The target was Control of competence regulator ComK, YlbF/YmcA, from Selenomonadaceae.

Target sequence, possibly one domain of the protein: MNDLSVNEAYQGLIMQRVDVIDRAVMQRDEYLEREKALSELEIICQEAGKADFYLNMIDKLQKFEYLMASNCYALGVRDRIQMERMEII

Starting nanobody, numbered sequentially along the chain: QVQLQESGGGLVEAGGSLRLSCLGSGLTTIIKLVGWFRQAPGKEREFVASIELRTGITNYADSVKGRFTISRDNAKNTVYLQMSSLKPEDTAVYYCAGLDRSPRLVWGQGTQVTVSS

Here is the predicted structure of the unmutated complex.
Amino acid sequence: MNDLSVNEAYQGLIMQRVDVIDRAVMQRDEYLEREKALSELEIICQEAGKADFYLNMIDKLQKFEYLMASNCYALGVRDRIQMERMEII
Amino acid sequence: QVQLQESGGGLVEAGGSLRLSCLGSGLTTIIKLVGWFRQAPGKEREFVASIELRTGITNYADSVKGRFTISRDNAKNTVYLQMSSLKPEDTAVYYCAGLDRSPRLVWGQGTQVTVSS
């Protein structure tokens, strides 16, 4: 049988760790450049009457950003376990 | 930290009206635009309407123009969606979302609207 409660606990941990990463990167120059570029695009979309397009784009972008961060965290955990099994660390 | 709460959903007969509310602390200080989206079972979430909180500028999906009106009450930290001339195809879970300056969308939990024929 599927162990959903274990999966739910692990996904909750990932969410917490992604949130930590997100808060840390919000002060980086690369994040500030992202913020500026998206704000400039927002103005262009608003002037064109395309707020719906902009909002849908932001939703998709932030979903992808979460997907990338969560998978990177999970891979790091797996890699650490494999390194310990091979006694490299 | 912004949290959004929708209310006002329910069951209504076709041709009827409902008013949805989106309430959130920090809505007028952190959020610059509020949008309403809806999602019917088995379909992708779709845009319904938006309002810029500072200017009052609105935008509507073609499917709701003339039937739905989005408005704001900044003193109450609330955005409203007045829905009129409702059709069965308007049946969906309705979500409010706030766009912050990052920009990122903050989503509410959703409220069910069911329009019976």

Every structure and binding outcome described here was computed, and none was measured.

## N59→K and L105→I

The first variant swapped the binder's N59, in CDR2, which lay against target A51, and its L105, in CDR3, which packed on target L55, I58 and D59 and made a backbone hydrogen bond to Q62. Scored against the target, it showed a predicted loss in affinity, so the starting design remained the incumbent. The variant could not be placed reliably. Isoleucine branches closer to the backbone than leucine and may have fitted that helical surface poorly, though the lysine could equally have been responsible.

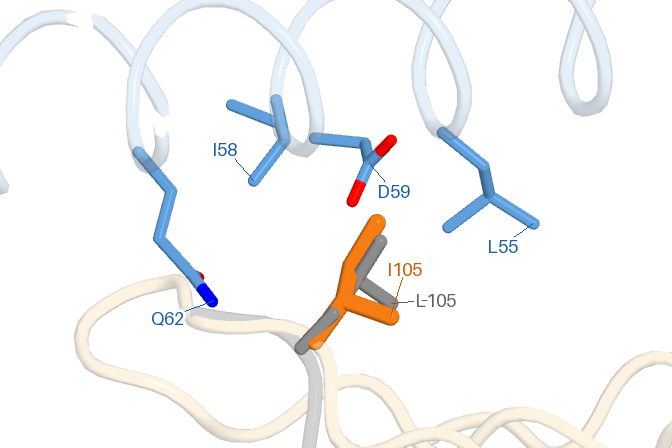
L105→I beside target L55, I58, D59 and Q62, with the old side chain gray, the new one orange and target residues blue. Each close-up shows one of several predicted models, with close polar atoms joined by dashes; some don't hold up in repeat predictions, and the text doesn't count them.

## S50→Y and L105→Q

S50, in the binder's CDR2, only grazed target A51 and L55, while L105 lay across L55, I58 and D59. For S50→Y with L105→Q, the model expected binding to fall sharply, and it found no convincing arrangement. Tyrosine may have needed more room than the serine left, and glutamine put a polar amide against largely nonpolar neighbours.

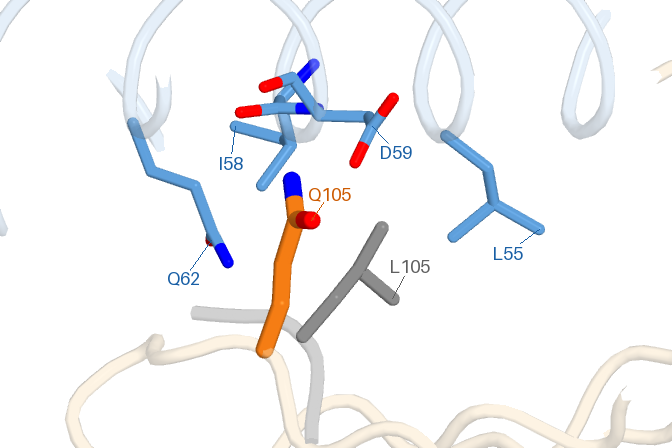
L105→Q with target L55, I58, D59 and Q62.

## P103→G and R104→Y

In CDR3, P103 rested on target L38 and I58, and R104 formed a salt bridge with target D22 despite the nearby positive charge of R34. With glycine and tyrosine there, the binder was predicted to hold the target much less firmly. Its position became uncertain. Glycine offers no side chain for packing and tyrosine no charge for D22, so either swap could have hurt.

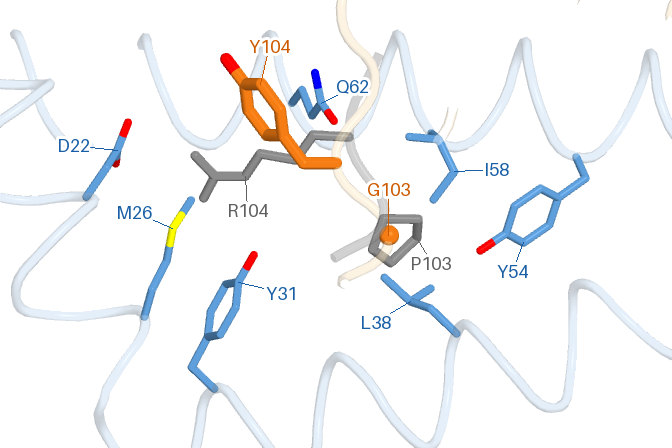
R104→Y and P103→G among target D22, Y31, L38 and I58.

## K32→D and R104→K

The binder's K32, in CDR1, made a salt bridge with target E42, as R104 did with D22. K32→D with R104→K probably impaired binding severely, according to the prediction, which gave no dependable pose. Aspartate would face E42 with a like charge, an obvious suspect. Lysine kept the charge at 104, but lacks arginine's reach and its broad hydrogen-bonding group.

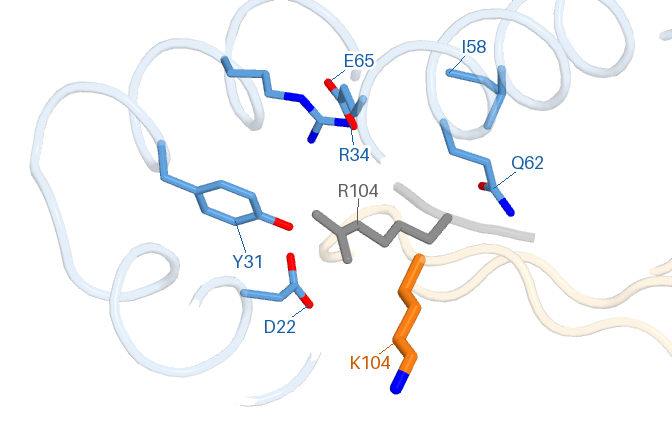
R104→K near target D22, R34, Q62 and E65.

## T28→I and L33→Q

Both swaps fell in CDR1, where T28 had no consistent contact with the target and L33 packed on target L55. Scored against the target, this variant showed a predicted gain in affinity and became the incumbent.

I28 made no lasting contact either. Q33 still packed on L55 and added a hydrogen bond to target E42, while the binder's E52 now sat near that same acid, a potential repulsion. Glutamine plausibly suited the border between nonpolar and charged surface, with its stem against the leucine and its amide toward the glutamate. An indirect contribution from I28 could not be excluded.

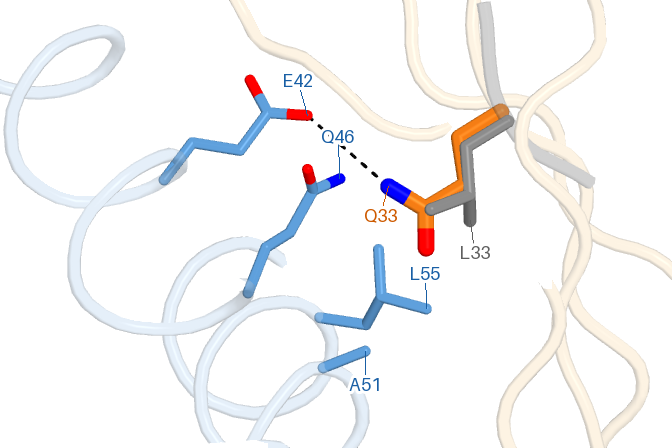
L33→Q with target E42, Q46, A51 and L55.

## E52→H and P103→F

On the new incumbent, E52 in CDR2 lay close to target E42, and P103 still touched L38 and I58. For E52→H with P103→F, the model expected binding to drop steeply. No trustworthy complex emerged. Removing a like charge and adding an aromatic ring beside nonpolar residues both look reasonable, and the earlier contacts did not explain the result.

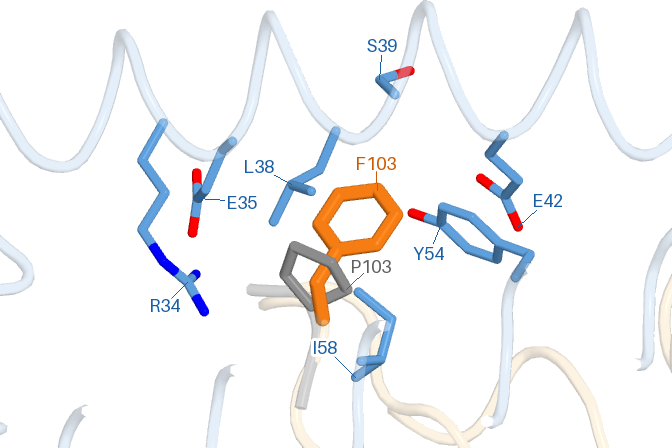
P103→F among target E35, L38, E42, Y54 and I58.

## K32→R and R104→Y

The binder's K32 was paired with target E42, and its R104 both leaned on D22 and formed a salt bridge with it. With K32→R and R104→Y, the modelled hold on the target was much weaker, and the binder had no settled position. Since arginine preserved the charge at 32, the lost pairing with D22 seemed the likelier cause, although arginine's different shape might also have mattered.

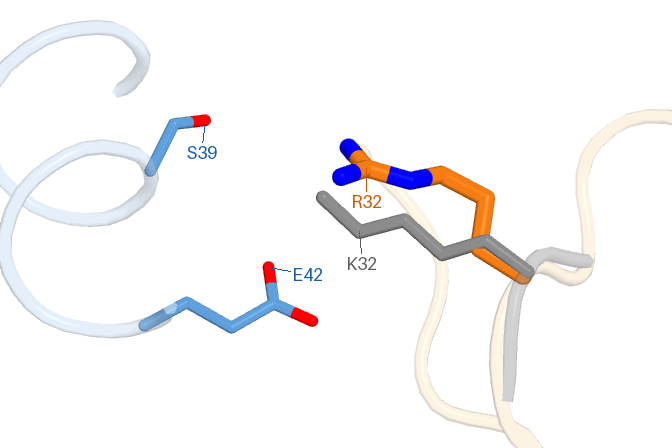
K32→R beside target S39 and E42.

## S102→D and R104→S

S102, in CDR3, hydrogen-bonded to target Y31 and, through the backbone, to R34, while R104 engaged D22. By the model's estimate, S102→D with R104→S probably weakened binding greatly. The pose was unresolved. Together the swaps made the loop more negative, which would be a poor match for a region carrying target D22 and E35.

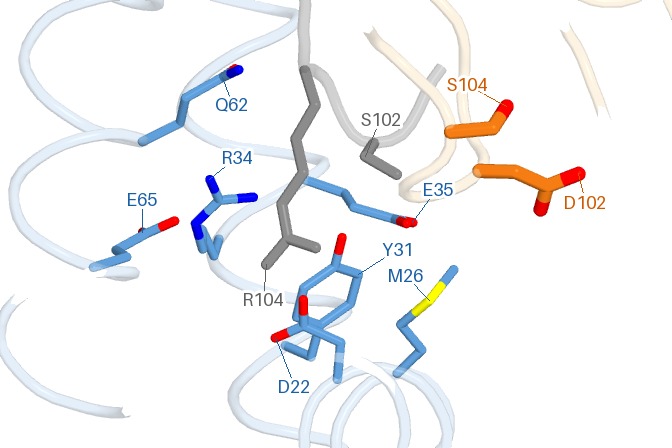
S102→D and R104→S near target D22, Y31, R34 and E35.

## L99→H and R104→T

The binder's L99, in CDR3, sat on a hydrophobic patch formed by target Y54, L55 and I58, and R104 was paired with D22. This variant registered a large predicted loss in affinity, with no reliable placement. Histidine may have been too polar for the patch, and threonine is short and uncharged, so it could not have replaced the salt bridge.

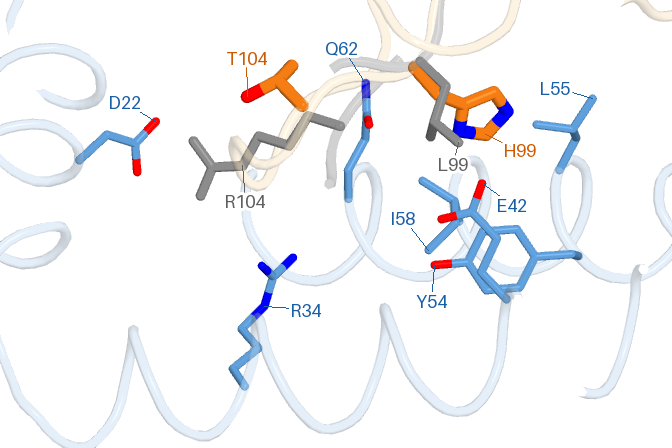
L99→H and R104→T with target D22, Y54, L55 and I58.

## E52→H and R104→M

Here the binder exchanged E52, the acid near target E42, and R104, the partner of target D22. For E52→H with R104→M, binding was expected to fall a long way, and the model settled on no clear complex. Methionine keeps a long, flexible side chain without the charge, hinting that length alone was insufficient at 104. However, the histidine had also featured in an earlier loss.

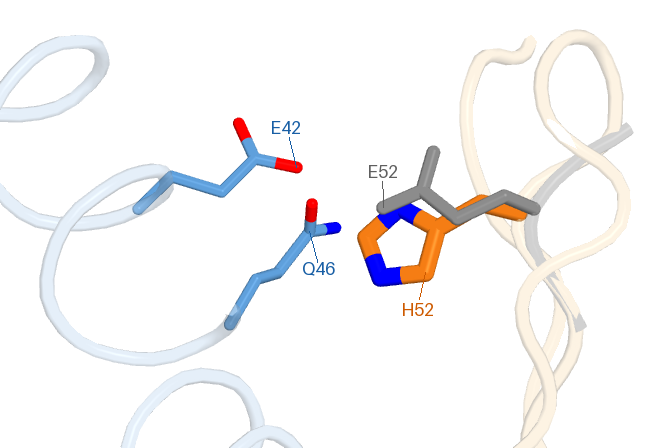
E52→H beside target E42 and Q46.

## S102→L and L105→M

S102 made its hydrogen bonds to target Y31 and R34, and L105 covered target L55, I58 and D59. With leucine at 102 and methionine at 105, the binder held the target far less firmly in the prediction. Its placement was doubtful. Leucine has no side-chain group for hydrogen bonding, and the more flexible methionine may have packed less snugly than L105.

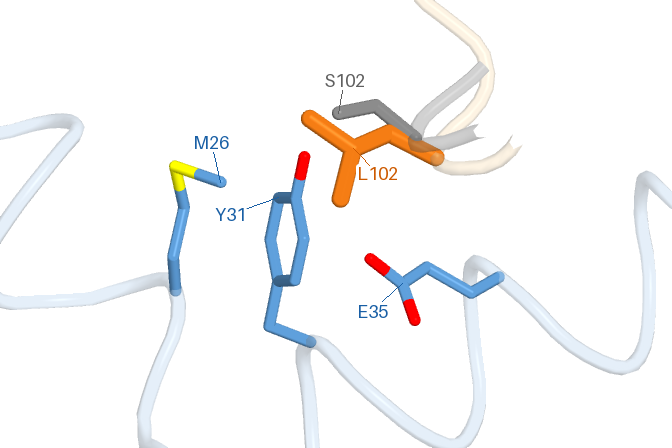
S102→L near target M26, Y31 and E35.

## R104→H and L105→E

These CDR3 neighbours touched different parts of the target, R104 reaching D22 and L105 resting on L55, I58 and D59. R104→H with L105→E probably damaged binding badly, on the computed evidence, and yielded no credible pose. Histidine is mostly neutral and a poor substitute in a salt bridge, while glutamate would bring negative charge onto nonpolar surface beside D59.

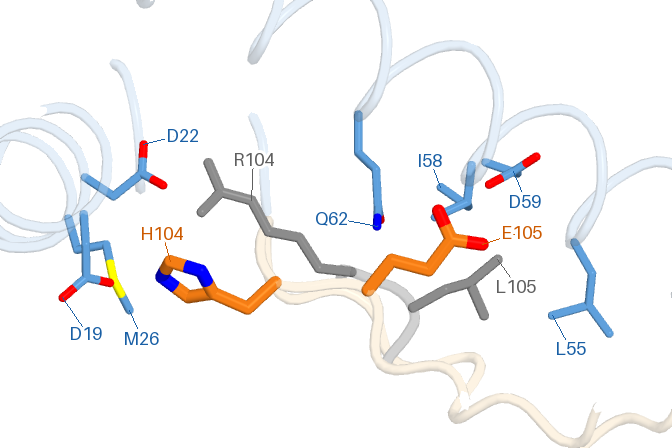
R104→H and L105→E among target D22, L55, I58 and D59.

## E52→S and N59→M

In the binder's CDR2, E52 lay near target E42 and N59 against target A51. Scored against the target, E52→S with N59→M gave a large predicted loss in affinity and could not be positioned with confidence. The contacts offered little explanation, though E52 had hydrogen-bonded to target Q46 in the starting design and may have been more useful than its charge suggested.

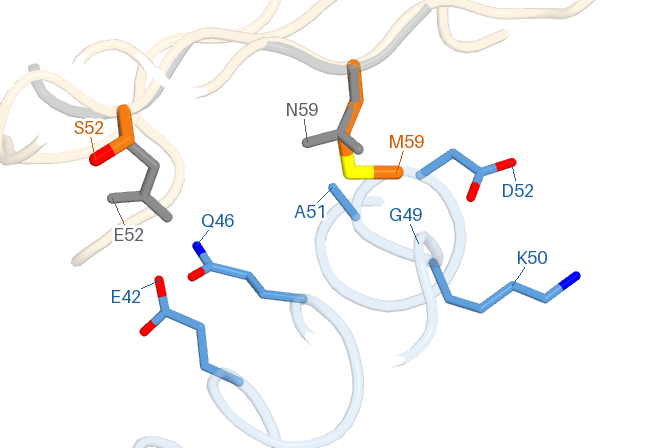
N59→M and E52→S with target E42, Q46, A51 and D52.

## N59→K and P103→F

The binder's N59 touched target A51, and its P103 touched L38 and I58. For N59→K with P103→F, the model expected binding to decline heavily, and the geometry was left uncertain. Every variant that had replaced N59 had lost ground, so the small amide may have suited its place beside A51, but the lysine's effect could not be separated from the phenylalanine's.

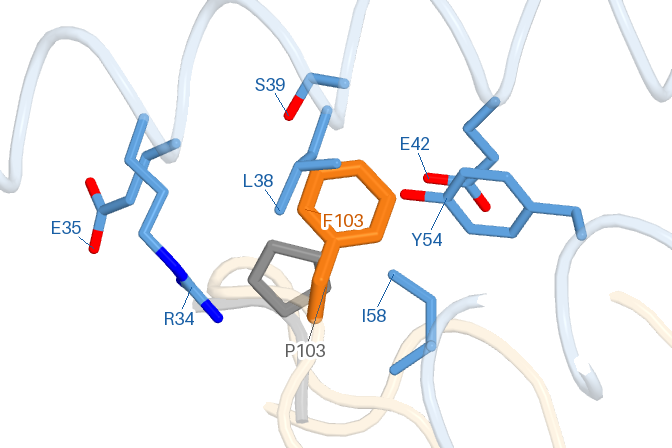
P103→F beside target R34, L38, S39, Y54 and I58.

## S102→R and P103→F

These adjacent CDR3 swaps replaced the serine bonded to target Y31 and R34 and the proline lying on L38 and I58. With S102→R and P103→F, the binder was predicted to hold the target much more firmly, and this variant became the incumbent.

R102 formed a salt bridge with target E35, packed along M26, Y31 and E35, and hydrogen-bonded to the backbone of M26, with a further backbone bond to Y31. F103 spread over target E35, L38, S39, E42 and Y54 and made a backbone hydrogen bond to R34. Nearby, the binder's R104 gained packing on Q62, while L99 lost touch with Y54 and L105 with L55.

Arginine seemed well matched to a site with both nonpolar walls and an acid, and the ring covered helical surface beyond proline's reach. P103→F had accompanied large predicted losses twice before, so it may have needed R102, or its earlier partners may have masked a benefit.

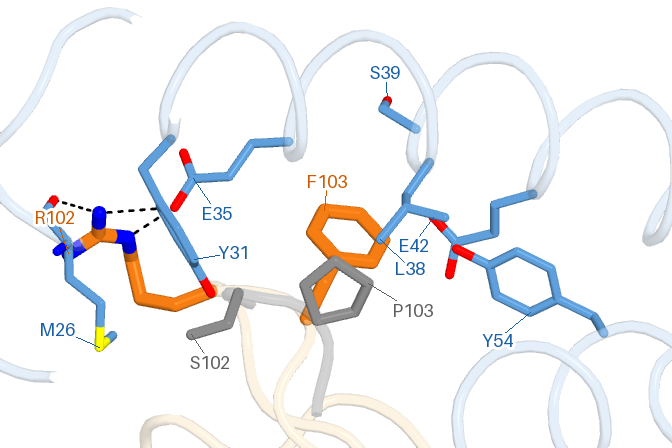
P103→F and S102→R among target M26, Y31, E35, L38 and Y54.

## K32→T and F103→P

This variant exchanged K32, still paired with target E42, and restored proline in place of F103, which spanned the target from E35 to Y54. The prediction was that K32→T with F103→P probably impaired binding severely. No stable placement was found. R102 was evidently not enough to carry the interface once both the salt bridge to E42 and the ring were gone.

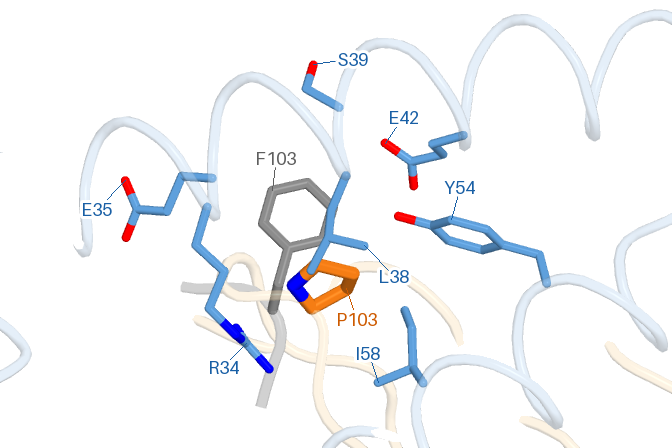
F103→P with target E35, L38, S39, E42 and Y54.

## L99→V and F103→P

The binder's L99 now packed on target L55 and I58, and F103 on the neighbouring surface around L38 and Y54. Against the target, L99→V with F103→P showed a steep computed loss in affinity and no well-defined pose. Both side chains shrank, which may have left gaps at the interface. This again suggested a role for the ring, without isolating it.

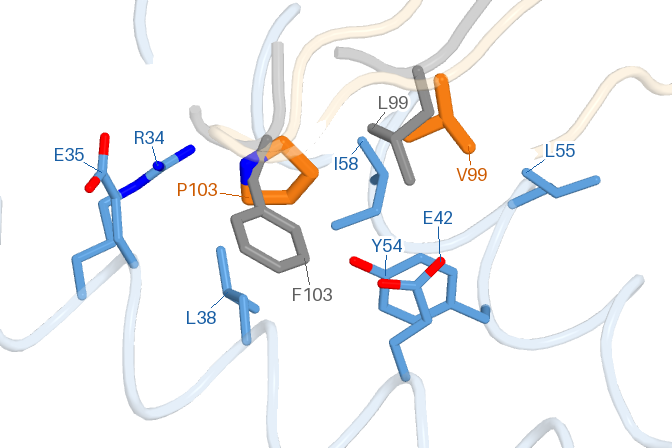
F103→P and L99→V near target L38, Y54, L55 and I58.

## S50→D and F103→W

The binder's S50 just brushed target A51 and L55, whereas F103 packed broadly around L38 and Y54. For S50→D with F103→W, the model expected binding to fall sharply and could not orient the binder reliably. Tryptophan may have outgrown the space that phenylalanine filled, or aspartate may have paid a price for burying charge next to nonpolar residues.

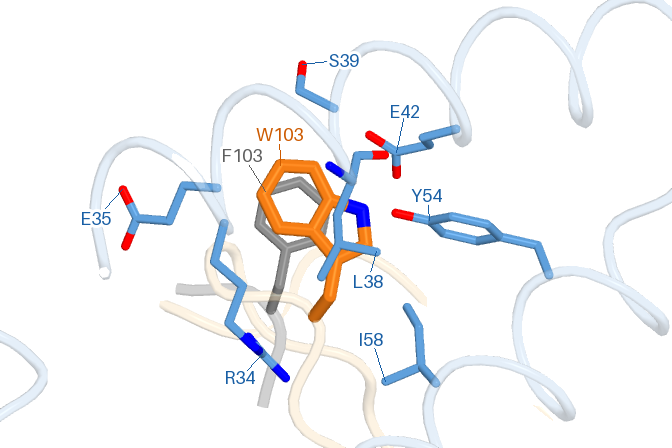
F103→W among target E35, L38, E42 and Y54.

## R102→Y and R104→S

R102 lay along target M26 and Y31 and paired with E35, while R104 bridged to target D22 and E65 and rested on Q62. With R102→Y and R104→S, the predicted grip on the target was far weaker, and the complex was poorly defined. Tyrosine could offer packing, but neither new residue could balance those acids, which likely accounted for the loss.

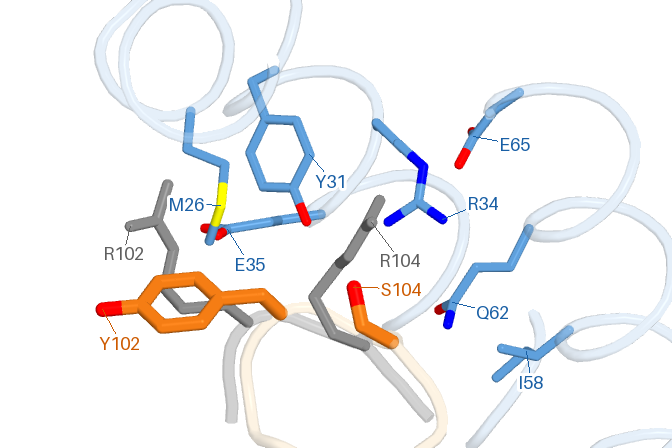
R102→Y and R104→S with target M26, Y31, E35, Q62 and E65.

## What the predictions favor

The best design overall carried T28→I, L33→Q, S102→R and P103→F. It was predicted to bind much better than the start, with moderate confidence in the modelled interface.

Final sequence: QVQLQESGGGLVEAGGSLRLSCLGSGLITIIKQVGWFRQAPGKEREFVASIELRTGITNYADSVKGRFTISRDNAKNTVYLQMSSLKPEDTAVYYCAGLDRRFRLVWGQGTQVTVSS

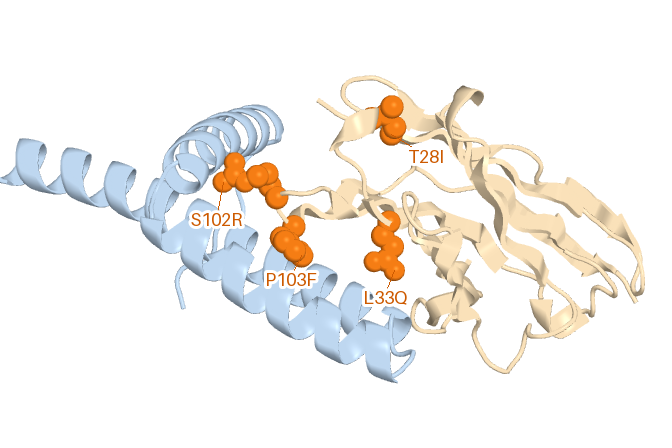
The whole final complex, with the target pale blue, the binder pale orange and the side chains that differ from the start as orange spheres.

The predictions favored a binder that packed against the target's helices and met the surrounding acids with positive charge. CDR3 carried much of this, with arginine at 102 for target M26, Y31 and E35, phenylalanine at 103 for L38 and Y54, and arginine at 104 for D22 and E65. Leucines suited 99, over target L55 and I58, and 105, against D59. In CDR1, the favored residues were lysine at 32 for target E42 and glutamine at 33 on L55, although the glutamine's hydrogen bond to E42 did not persist in the final model.

CDR2 fared best unchanged, with a small S50, E52 bonded to target Q46, and N59 against A51. The binder's framework also contributed, though it was never varied: F37 packed on target L55, F47 on D52, and R45 and W107 engaged D59.

The predictions argued against replacing R104, even with lysine, against acids at binder positions 32, 50, 102 or 105, and against changing the size or polarity of the packing residues at 99, 103 and 105 in the final design. Because every variant carried a pair of swaps, these preferences were firmer for the combinations than for any single residue.